# Fitting an antibody to a HicA family toxin

A site made largely of loops presents an awkward mixture of exposed backbone, charged side chains and scattered nonpolar groups. A binder must cover the nonpolar parts while compensating any polar group it deprives of water. This was the problem posed by a type II toxin-antitoxin system HicA family toxin.

Target sequence: MSYRDVARKLATLGCREVPRKGGGSHRKWLNPASGQSTVVPDWGSKDLKTGTVRGVVKQLGLSQIDFDAA

Starting antibody Fv: VH: QITLKESGPTLVKPTQTLTLTCTFSGFSVNAGAILSSWIRQPPGKALEWLALISAINQKRNNPSLKSRLTVTKDTSKNQVVLTMTNMDPVDTATYYCARQTGKIRFDYWGQGTLVTVSS VL: DIQMTQSPSSLSTSVGDRVTITCRASQGVENFLAWYQQKPGKAPKLLIYEASKLQSGVASRFSGSGSGTDFTFTISSLQPEDVATYFCQQEYRGLATFGQGTKLEIK

Predicted structure:
Amino acid sequence: MSYRDVARKLATLGCREVPRKGGGSHRKWLNPASGQSTVVPDWGSKDLKTGTVRGVVKQLGLSQIDFDAA
Amino acid sequence: QITLKESGPTLVKPTQTLTLTCTFSGFSVNAGAILSSWIRQPPGKALEWLALISAINQKRNNPSLKSRLTVTKDTSKNQVVLTMTNMDPVDTATYYCARQTGKIRFDYWGQGTLVTVSS
Amino acid sequence: DIQMTQSPSSLSTSVGDRVTITCRASQGVENFLAWYQQKPGKAPKLLIYEASKLQSGVASRFSGSGSGTDFTFTISSLQPEDVATYFCQQEYRGLATFGQGTKLEIK
Repeated sequence: MSYRDVARKLATLGCREVPRKGGGSHRKWLNPASGQSTVVPDWGSKDLKTGTVRGVVKQLGLSQIDFDAA
Repeated sequence: QITLKESGPTLVKPTQTLTLTCTFSGFSVNAGAILSSWIRQPPGKALEWLALISAINQKRNNPSLKSRLTVTKDTSKNQVVLTMTNMDPVDTATYYCARQTGKIRFDYWGQGTLVTVSS
Repeated sequence: DIQMTQSPSSLSTSVGDRVTITCRASQGVENFLAWYQQKPGKAPKLLIYEASKLQSGVASRFSGSGSGTDFTFTISSLQPEDVATYFCQQEYRGLATFGQGTKLEIK
């Protein structure tokens, strides 16, 4: 699952990317419903590691079940 | 056409619990990136955000109101419900529901309902 | 909480005049600031989002600028239908906060 795939799922679940000044490899995401945020690595078309994606879901206060179904 | 409409009592006595319902038309309360919010405005004063619920039932309350607020969603009726406990005359306000789509801003609002809290 | 402070609290001016309203955030909100118009007895209407972007269907005489903590809302040429109260709102965090409003009247 690439960054674009993760970002699409997060947006579908009501999260939003916080704009950044530069185009670095880290994207900040916020879940307004939990008030929590995290950083998601953007490796372009390369897949993120499963553990990284699970960490993102947990740090945003989402359930893995809801994320997988998105 | 997208519409939101608030319904509930217009007069509540101090200490009572207020229950307001927002009915959505023209879109689903479960649509992906949609968050539904309750916002109030005391007469002549600033808007105050109260609570939100997401399409996946994640909830957040204004921390200044602590546990007085409960927000729930009834997908079969396309409704969002706000419950606010221990009402006081200072809670007299027009209560709005509003739609939020992925950004922290409100593109569609209900017409509002004035709730007066007095003896 | 991010507090929003508007200035002035009220303004009375003439049709055709340029109107300027300011909003200050207690913390930086980048460009995540919205402006709303509210007429008596009506719900707010979104005019400007992300500090400077015009909402669809909104007249081009309305504009916004600023970033960080200081923001400006402008009506280039006041029209009679612009009599209303105007609010800023920060879009930065999940907890939305609103300015106290500026009541705009025509002399």

Antibody residues are marked HC (heavy chain) or LC (light chain), and numbering is sequential along each chain. Each mutant was built from and compared with the baseline, the best design up to that point. All structures, and all effects on binding, were computed rather than measured.

## 1. HC Ile104Trp and LC Glu91Gln

These substitutions enlarged a CDR-H3 side chain and removed a CDR-L3 charge. The starting design had no reliable placement on the target, so the old contacts were unknown. The predicted result was a loss of binding. The mutant could not be placed reliably either, leaving no structural explanation.

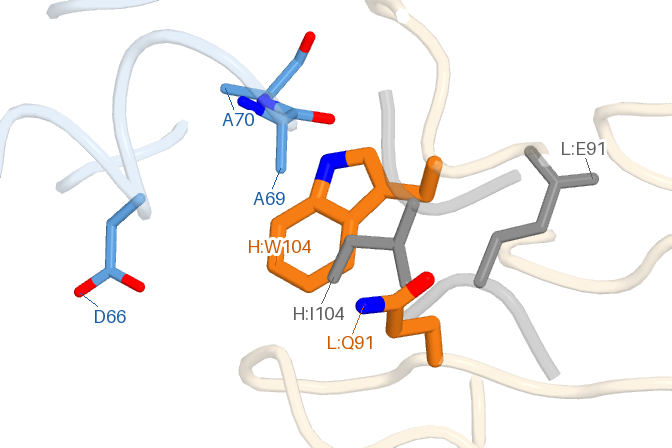
HC Ile104Trp and LC Glu91Gln are shown with target Asp66, Ala69 and Ala70, the old binder overlaid on the new pose (old side chains gray, new orange, target blue). Throughout, dashed lines are the polar contacts of just the one model drawn; the text counts only contacts that most of the models share.

## 2. HC Gly102Asn

A CDR-H3 glycine, its contacts likewise unknown, received a small amide side chain. The computed verdict was a large gain, and this mutant became the baseline.

The complex was now well defined, with HC Asn102 resting against target Gly14 and Arg16 and hydrogen bonding to the backbone of Cys15. An amide pairs readily with exposed peptide groups, and probably anchored CDR-H3 to this target loop.

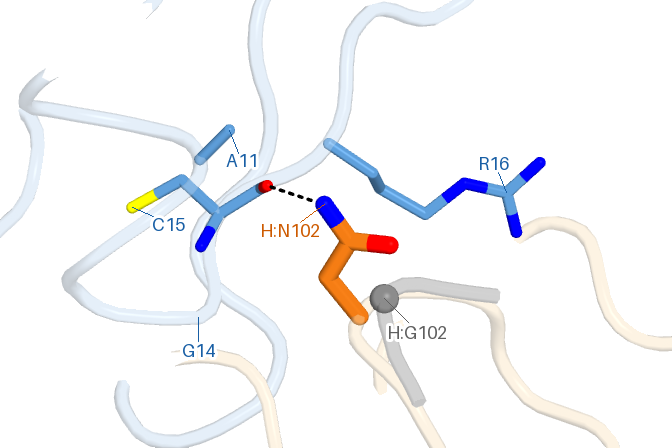
HC Gly102Asn is shown with target Ala11, Gly14, Cys15 and Arg16.

## 3. HC Ser54Pro and LC Phe32Asn

HC Ser54 in CDR-H2 grazed target Ala33, while LC Phe32 in CDR-L1 lay against target Arg16 and Pro19. After both substitutions, predicted affinity was far lower, and no dependable complex emerged. Proline may have distorted its loop, or the aromatic surface may have been missed.

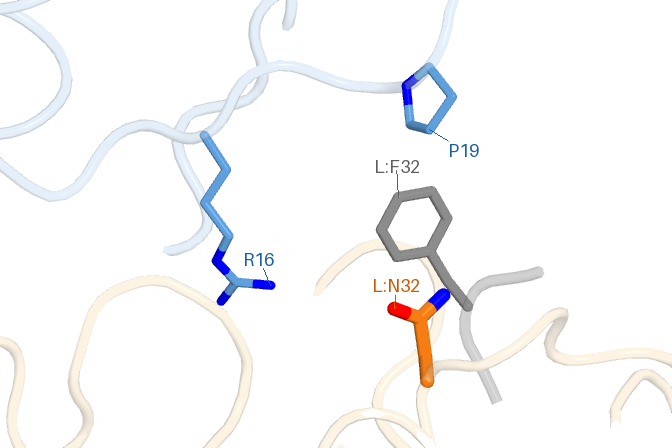
LC Phe32Asn is shown with target Arg16 and Pro19.

## 4. HC Leu52Phe and LC Glu91Arg

HC Leu52 in CDR-H2 contacted target Ala33, and the backbone of LC Glu91 hydrogen bonded to target Arg16. Modelled binding weakened greatly relative to the baseline, and the antibody's position became uncertain. Repulsion between the two arginines was plausible, although the larger HC side chain could also have contributed.

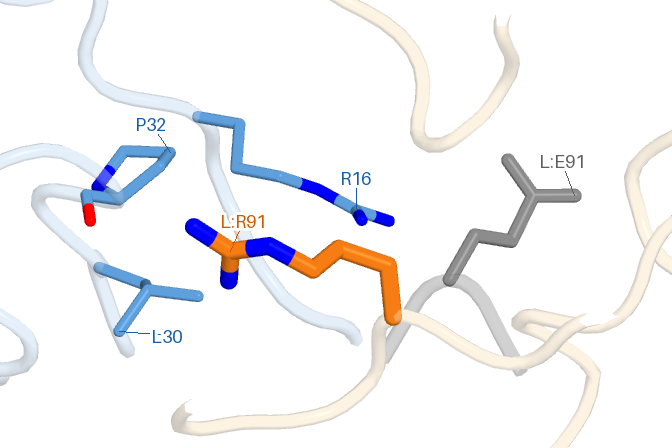
LC Glu91Arg is overlaid on the baseline pose with target Arg16, Leu30 and Pro32.

## 5. HC Arg60Ala and LC Phe32Ser

HC Arg60 in CDR-H2 hydrogen bonded to the backbone of target Pro32 and leaned on target Ala33. LC Phe32 covered target Arg16 and Pro19. The prediction for shortening both was a large loss. No clear binding mode remained, perhaps because two separate patches lost support together.

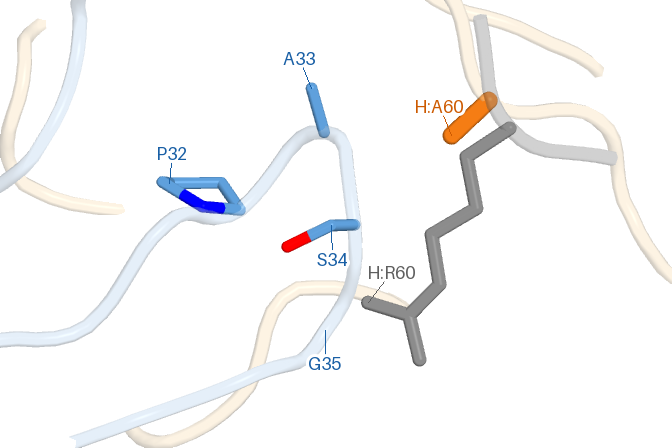
HC Arg60Ala is shown with target Pro32, Ala33, Ser34 and Gly35.

## 6. HC Asn102Tyr and HC Lys103Tyr

HC Asn102 engaged the target from Gly14 to Arg16, whereas its neighbor HC Lys103 only brushed Arg16. The pair was assessed as a large predicted loss, with no trustworthy placement. Two rings may have crowded a space suited to a small amide, but neither substitution was tested alone.

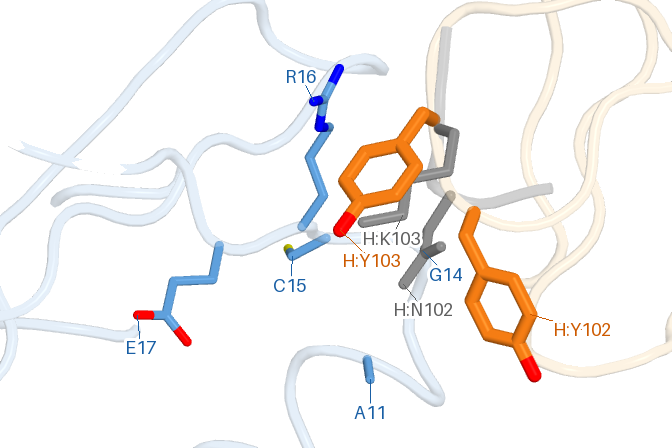
HC Asn102Tyr and HC Lys103Tyr are overlaid on the baseline pose with target Ala11 and Gly14 through Glu17.

## 7. LC Phe32Tyr

This substitution added a hydroxyl to the ring lying against target Arg16 and Pro19. Afterward, the expected affinity was lower.

The tyrosine kept both contacts, and the backbone of LC Tyr92 gained a hydrogen bond to target Arg16, so the contacts did not explain the decline. The cost of partly burying a hydroxyl was one possibility.

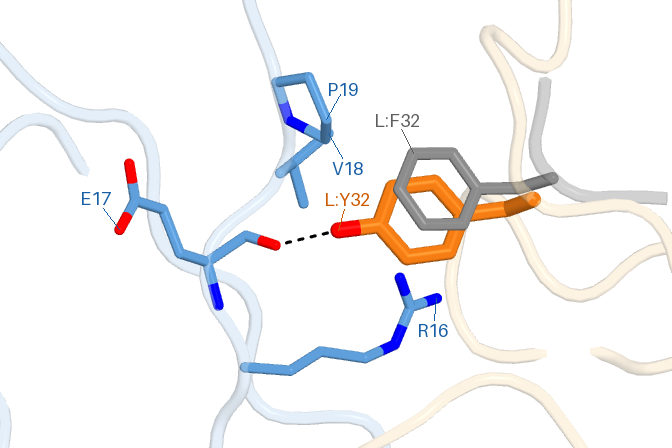
LC Phe32Tyr is shown with target Arg16, Glu17, Val18 and Pro19.

## 8. HC Ser54Gly

The serine that lightly touched target Ala33 lost its side chain. Against the baseline, computed binding was much weaker, and the complex became ill defined. So slight a contact hardly accounted for this; glycine may instead have made CDR-H2 too flexible.

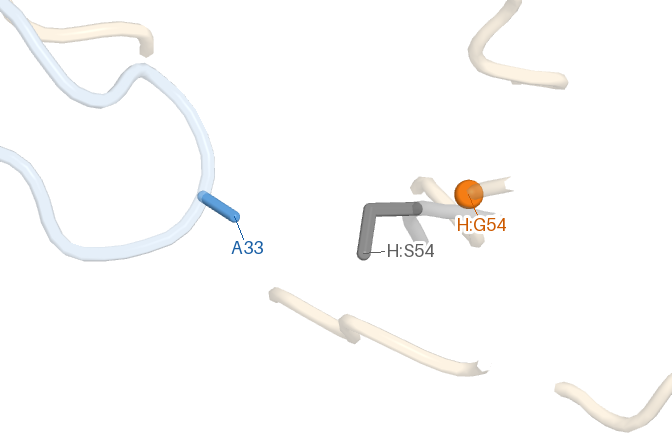
HC Ser54Gly is shown with target Ala33.

## 9. HC Arg60Lys and LC Tyr92Phe

HC Arg60 engaged target Pro32 and Ala33, and LC Tyr92 in CDR-L3 contacted target Val18. The prediction for these two conservative substitutions was a large loss, without a credible docked arrangement. Lysine kept the charge and phenylalanine the ring, suggesting that the guanidinium group, the hydroxyl or both mattered.

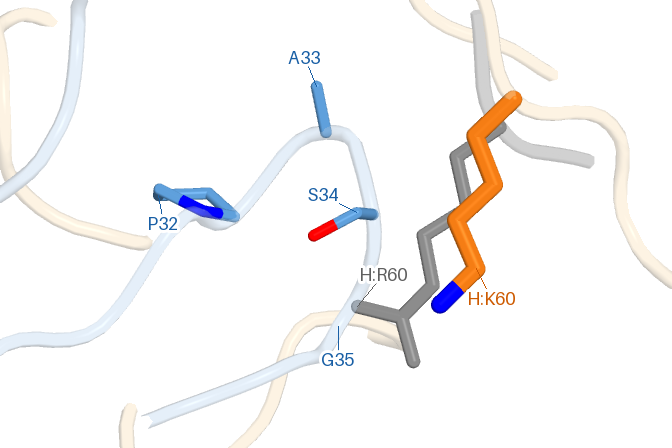
HC Arg60Lys is shown with target Pro32, Ala33, Ser34 and Gly35.

## 10. HC Ala33Gly and HC Ile104Gly

HC Ala33 in CDR-H1 skimmed target Ala11, Thr12 and Gly14, at the end of a helix. HC Ile104 sat against target Pro32. The computed verdict was a gain, and both glycines entered the baseline.

HC Gly33 formed a backbone-to-backbone hydrogen bond with target Thr12. HC Gly104 merely grazed target Arg16, against which HC Asn102 no longer packed. Removing bulk may have let the backbones approach, though neither substitution could be credited separately.

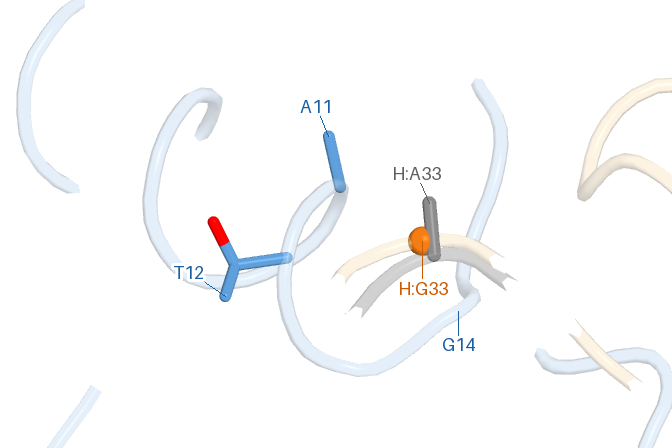
HC Ala33Gly is shown with target Ala11, Thr12 and Gly14.

## 11. LC Gly94Leu

LC Gly94 in CDR-L3 made glancing contact with target Arg16, Leu30 and Pro32. With leucine there, predicted affinity was far lower and the antibody had no settled position. There was probably too little room, or the loop needed a backbone conformation that favored glycine.

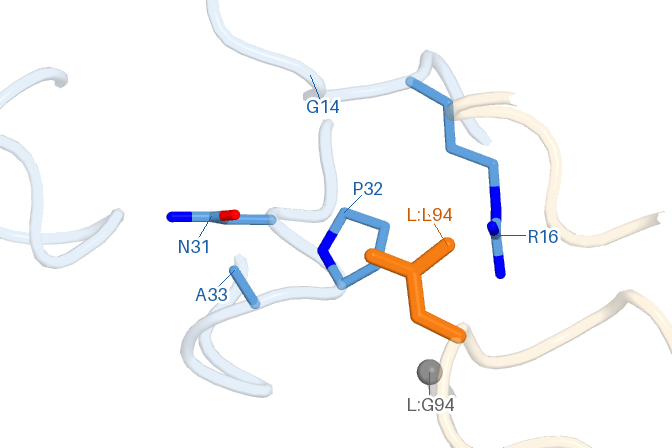
LC Gly94Leu is overlaid on the baseline pose with target Gly14, Arg16, Asn31, Pro32 and Ala33.

## 12. HC Leu52Tyr

The leucine resting on target Ala33 became a larger, hydroxyl-bearing aromatic residue. Modelled binding weakened sharply relative to the baseline, and no reliable contacts could be assigned. Tyrosine's length or polar tip may have been a poor match for the small nonpolar patch.

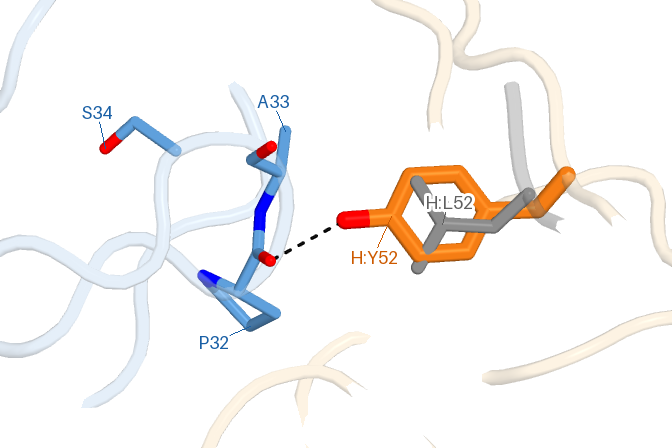
HC Leu52Tyr is shown with target Pro32, Ala33 and Ser34.

## 13. LC Glu30Tyr

LC Glu30 in CDR-L1 only just reached target Val18 and Pro19. The predicted effect of tyrosine was a gain, and it was carried forward.

The ring packed against target Val18, Pro19 and Lys21. Nearby, LC Tyr92 gained a hydrogen bond to target Lys28 and contact with target Leu30. An aromatic face probably suited valine, proline and lysine's hydrocarbon stem better than a carboxylate did.

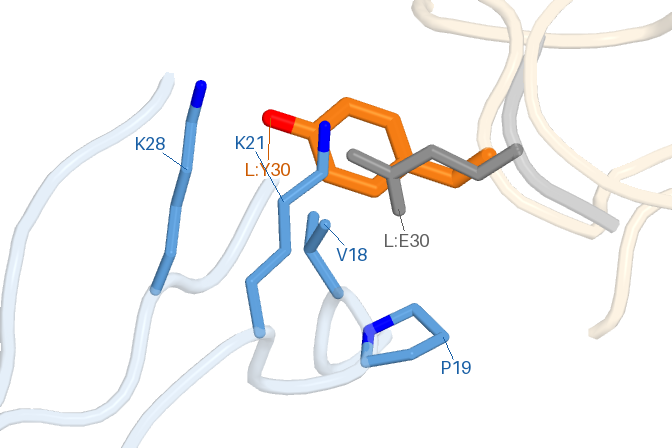
LC Glu30Tyr is shown with target Val18, Pro19, Lys21 and Lys28.

## 14. LC Glu91Asp and LC Arg93Thr

In this baseline, LC Glu91 held target Arg16 through both a salt bridge and a backbone hydrogen bond. LC Arg93 hydrogen bonded to the backbone of target Gly35 and lay near the similarly charged target Lys28. The pair was assessed as a predicted gain and joined the baseline.

LC Asp91 preserved both links to Arg16, and LC Thr93 packed against target Leu30. LC Tyr92 left that leucine, gaining contact with target Val18 and a backbone hydrogen bond to Arg16. Relief of charge repulsion was a likely contributor, but the shorter acid may also have helped.

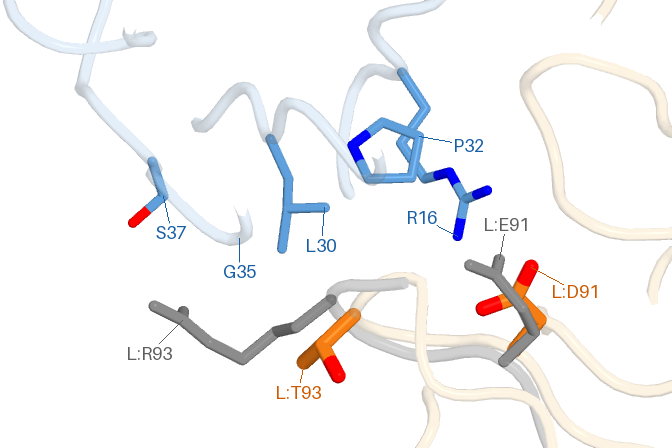
LC Arg93Thr and LC Glu91Asp are shown with target Arg16, Leu30, Pro32, Gly35 and Ser37.

## 15. LC Phe32Tyr and LC Leu95Pro

LC Phe32 now covered target Arg16, Val18 and Pro19, while LC Leu95 in CDR-L3 had no lasting target contact. After both substitutions, expected affinity was far lower.

LC Tyr32 hydrogen bonded to the backbone of target Glu17 but packed only against Pro19, and LC Tyr30 lost target Val18 and Lys21. HC Asn102 ceded its backbone hydrogen bond with target Arg16 to HC Lys103 and gained a bond to the backbone of target Ala11. The new bonds apparently did not repay the lost packing. LC Pro95 made no steady contact but may have reshaped its loop.

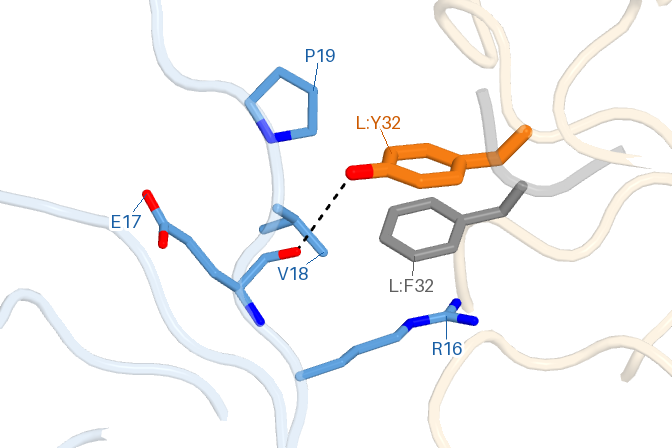
LC Phe32Tyr is shown with target Arg16, Glu17, Val18 and Pro19.

## 16. HC Leu52Phe and HC Gly104Gln

HC Leu52 contacted target Ala33, and HC Gly104 brushed target Arg16. Computed binding weakened relative to the baseline.

HC Phe52 reached both target Pro32 and Ala33, whereas HC Gln104 found no steady partner. HC Asn102 lost target Gly14, LC Tyr30 lost target Lys21, and LC Tyr92 traded its backbone bond to Arg16 for contact with target Leu30. HC Arg105 also came close to target Arg16. Added bulk at either position may have shifted the interface and brought these like charges together.

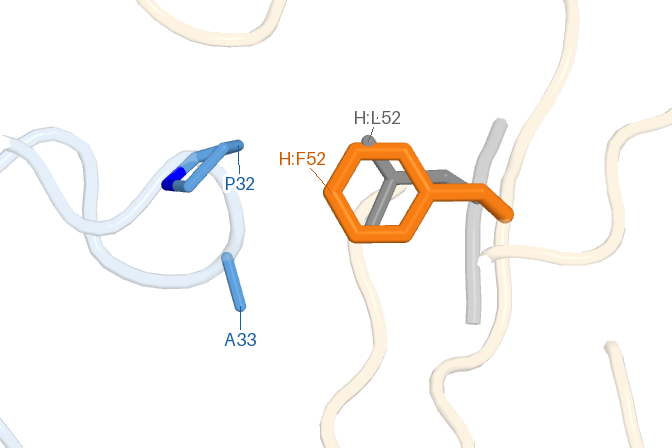
HC Leu52Phe is shown with target Pro32 and Ala33.

## What the predictions favored

Mutant 14 was the best design, with a well-defined modelled interface and far better predicted binding than the start. It carried HC Ala33Gly, HC Gly102Asn, HC Ile104Gly, LC Glu30Tyr, LC Glu91Asp and LC Arg93Thr.

Final sequence: VH: QITLKESGPTLVKPTQTLTLTCTFSGFSVNAGGILSSWIRQPPGKALEWLALISAINQKRNNPSLKSRLTVTKDTSKNQVVLTMTNMDPVDTATYYCARQTNKGRFDYWGQGTLVTVSS VL: DIQMTQSPSSLSTSVGDRVTITCRASQGVYNFLAWYQQKPGKAPKLLIYEASKLQSGVASRFSGSGSGTDFTFTISSLQPEDVATYFCQQDYTGLATFGQGTKLEIK

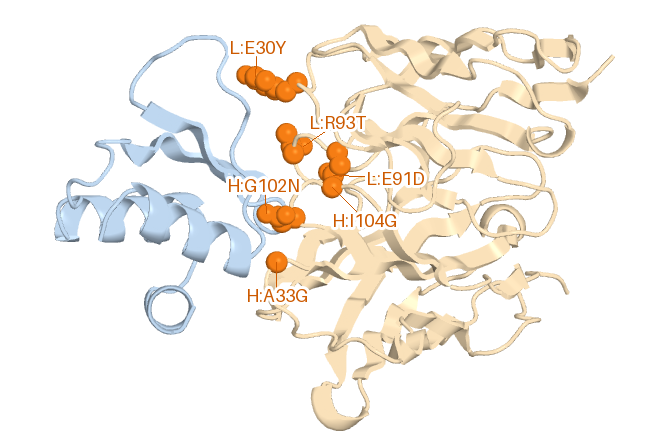
The final complex is shown with the target pale blue, the antibody pale orange and side chains differing from the start as orange spheres.

Along the target loop from Gly14 to Lys21, the predictions favored a small amide at HC 102 to bond to backbone, an acid at LC 91 to pair with Arg16, and aromatic cover from LC Tyr30, LC Phe32 and LC Tyr92. Around target Leu30 to Ala33, they favored uncharged LC Thr93, aliphatic HC Leu52 and the hydrogen bonding of HC Arg60. Two unvaried residues completed the interface: HC Ile56 against target Leu13 and Asp66, and HC Gln58 hydrogen bonded to target Asn31 and the backbone of Gly61.

Elsewhere, small residues were preferred: glycine at HC 33 and HC 104 (introduced together), glycine at LC 94 and serine at HC 54. The predictions argued against tyrosine at LC 32 or HC 52, glycine at HC 54 and bulk at LC 94. Less directly, through paired substitutions, they also discouraged large side chains at HC 102 and HC 104, and positive charge near target Arg16 or Lys28.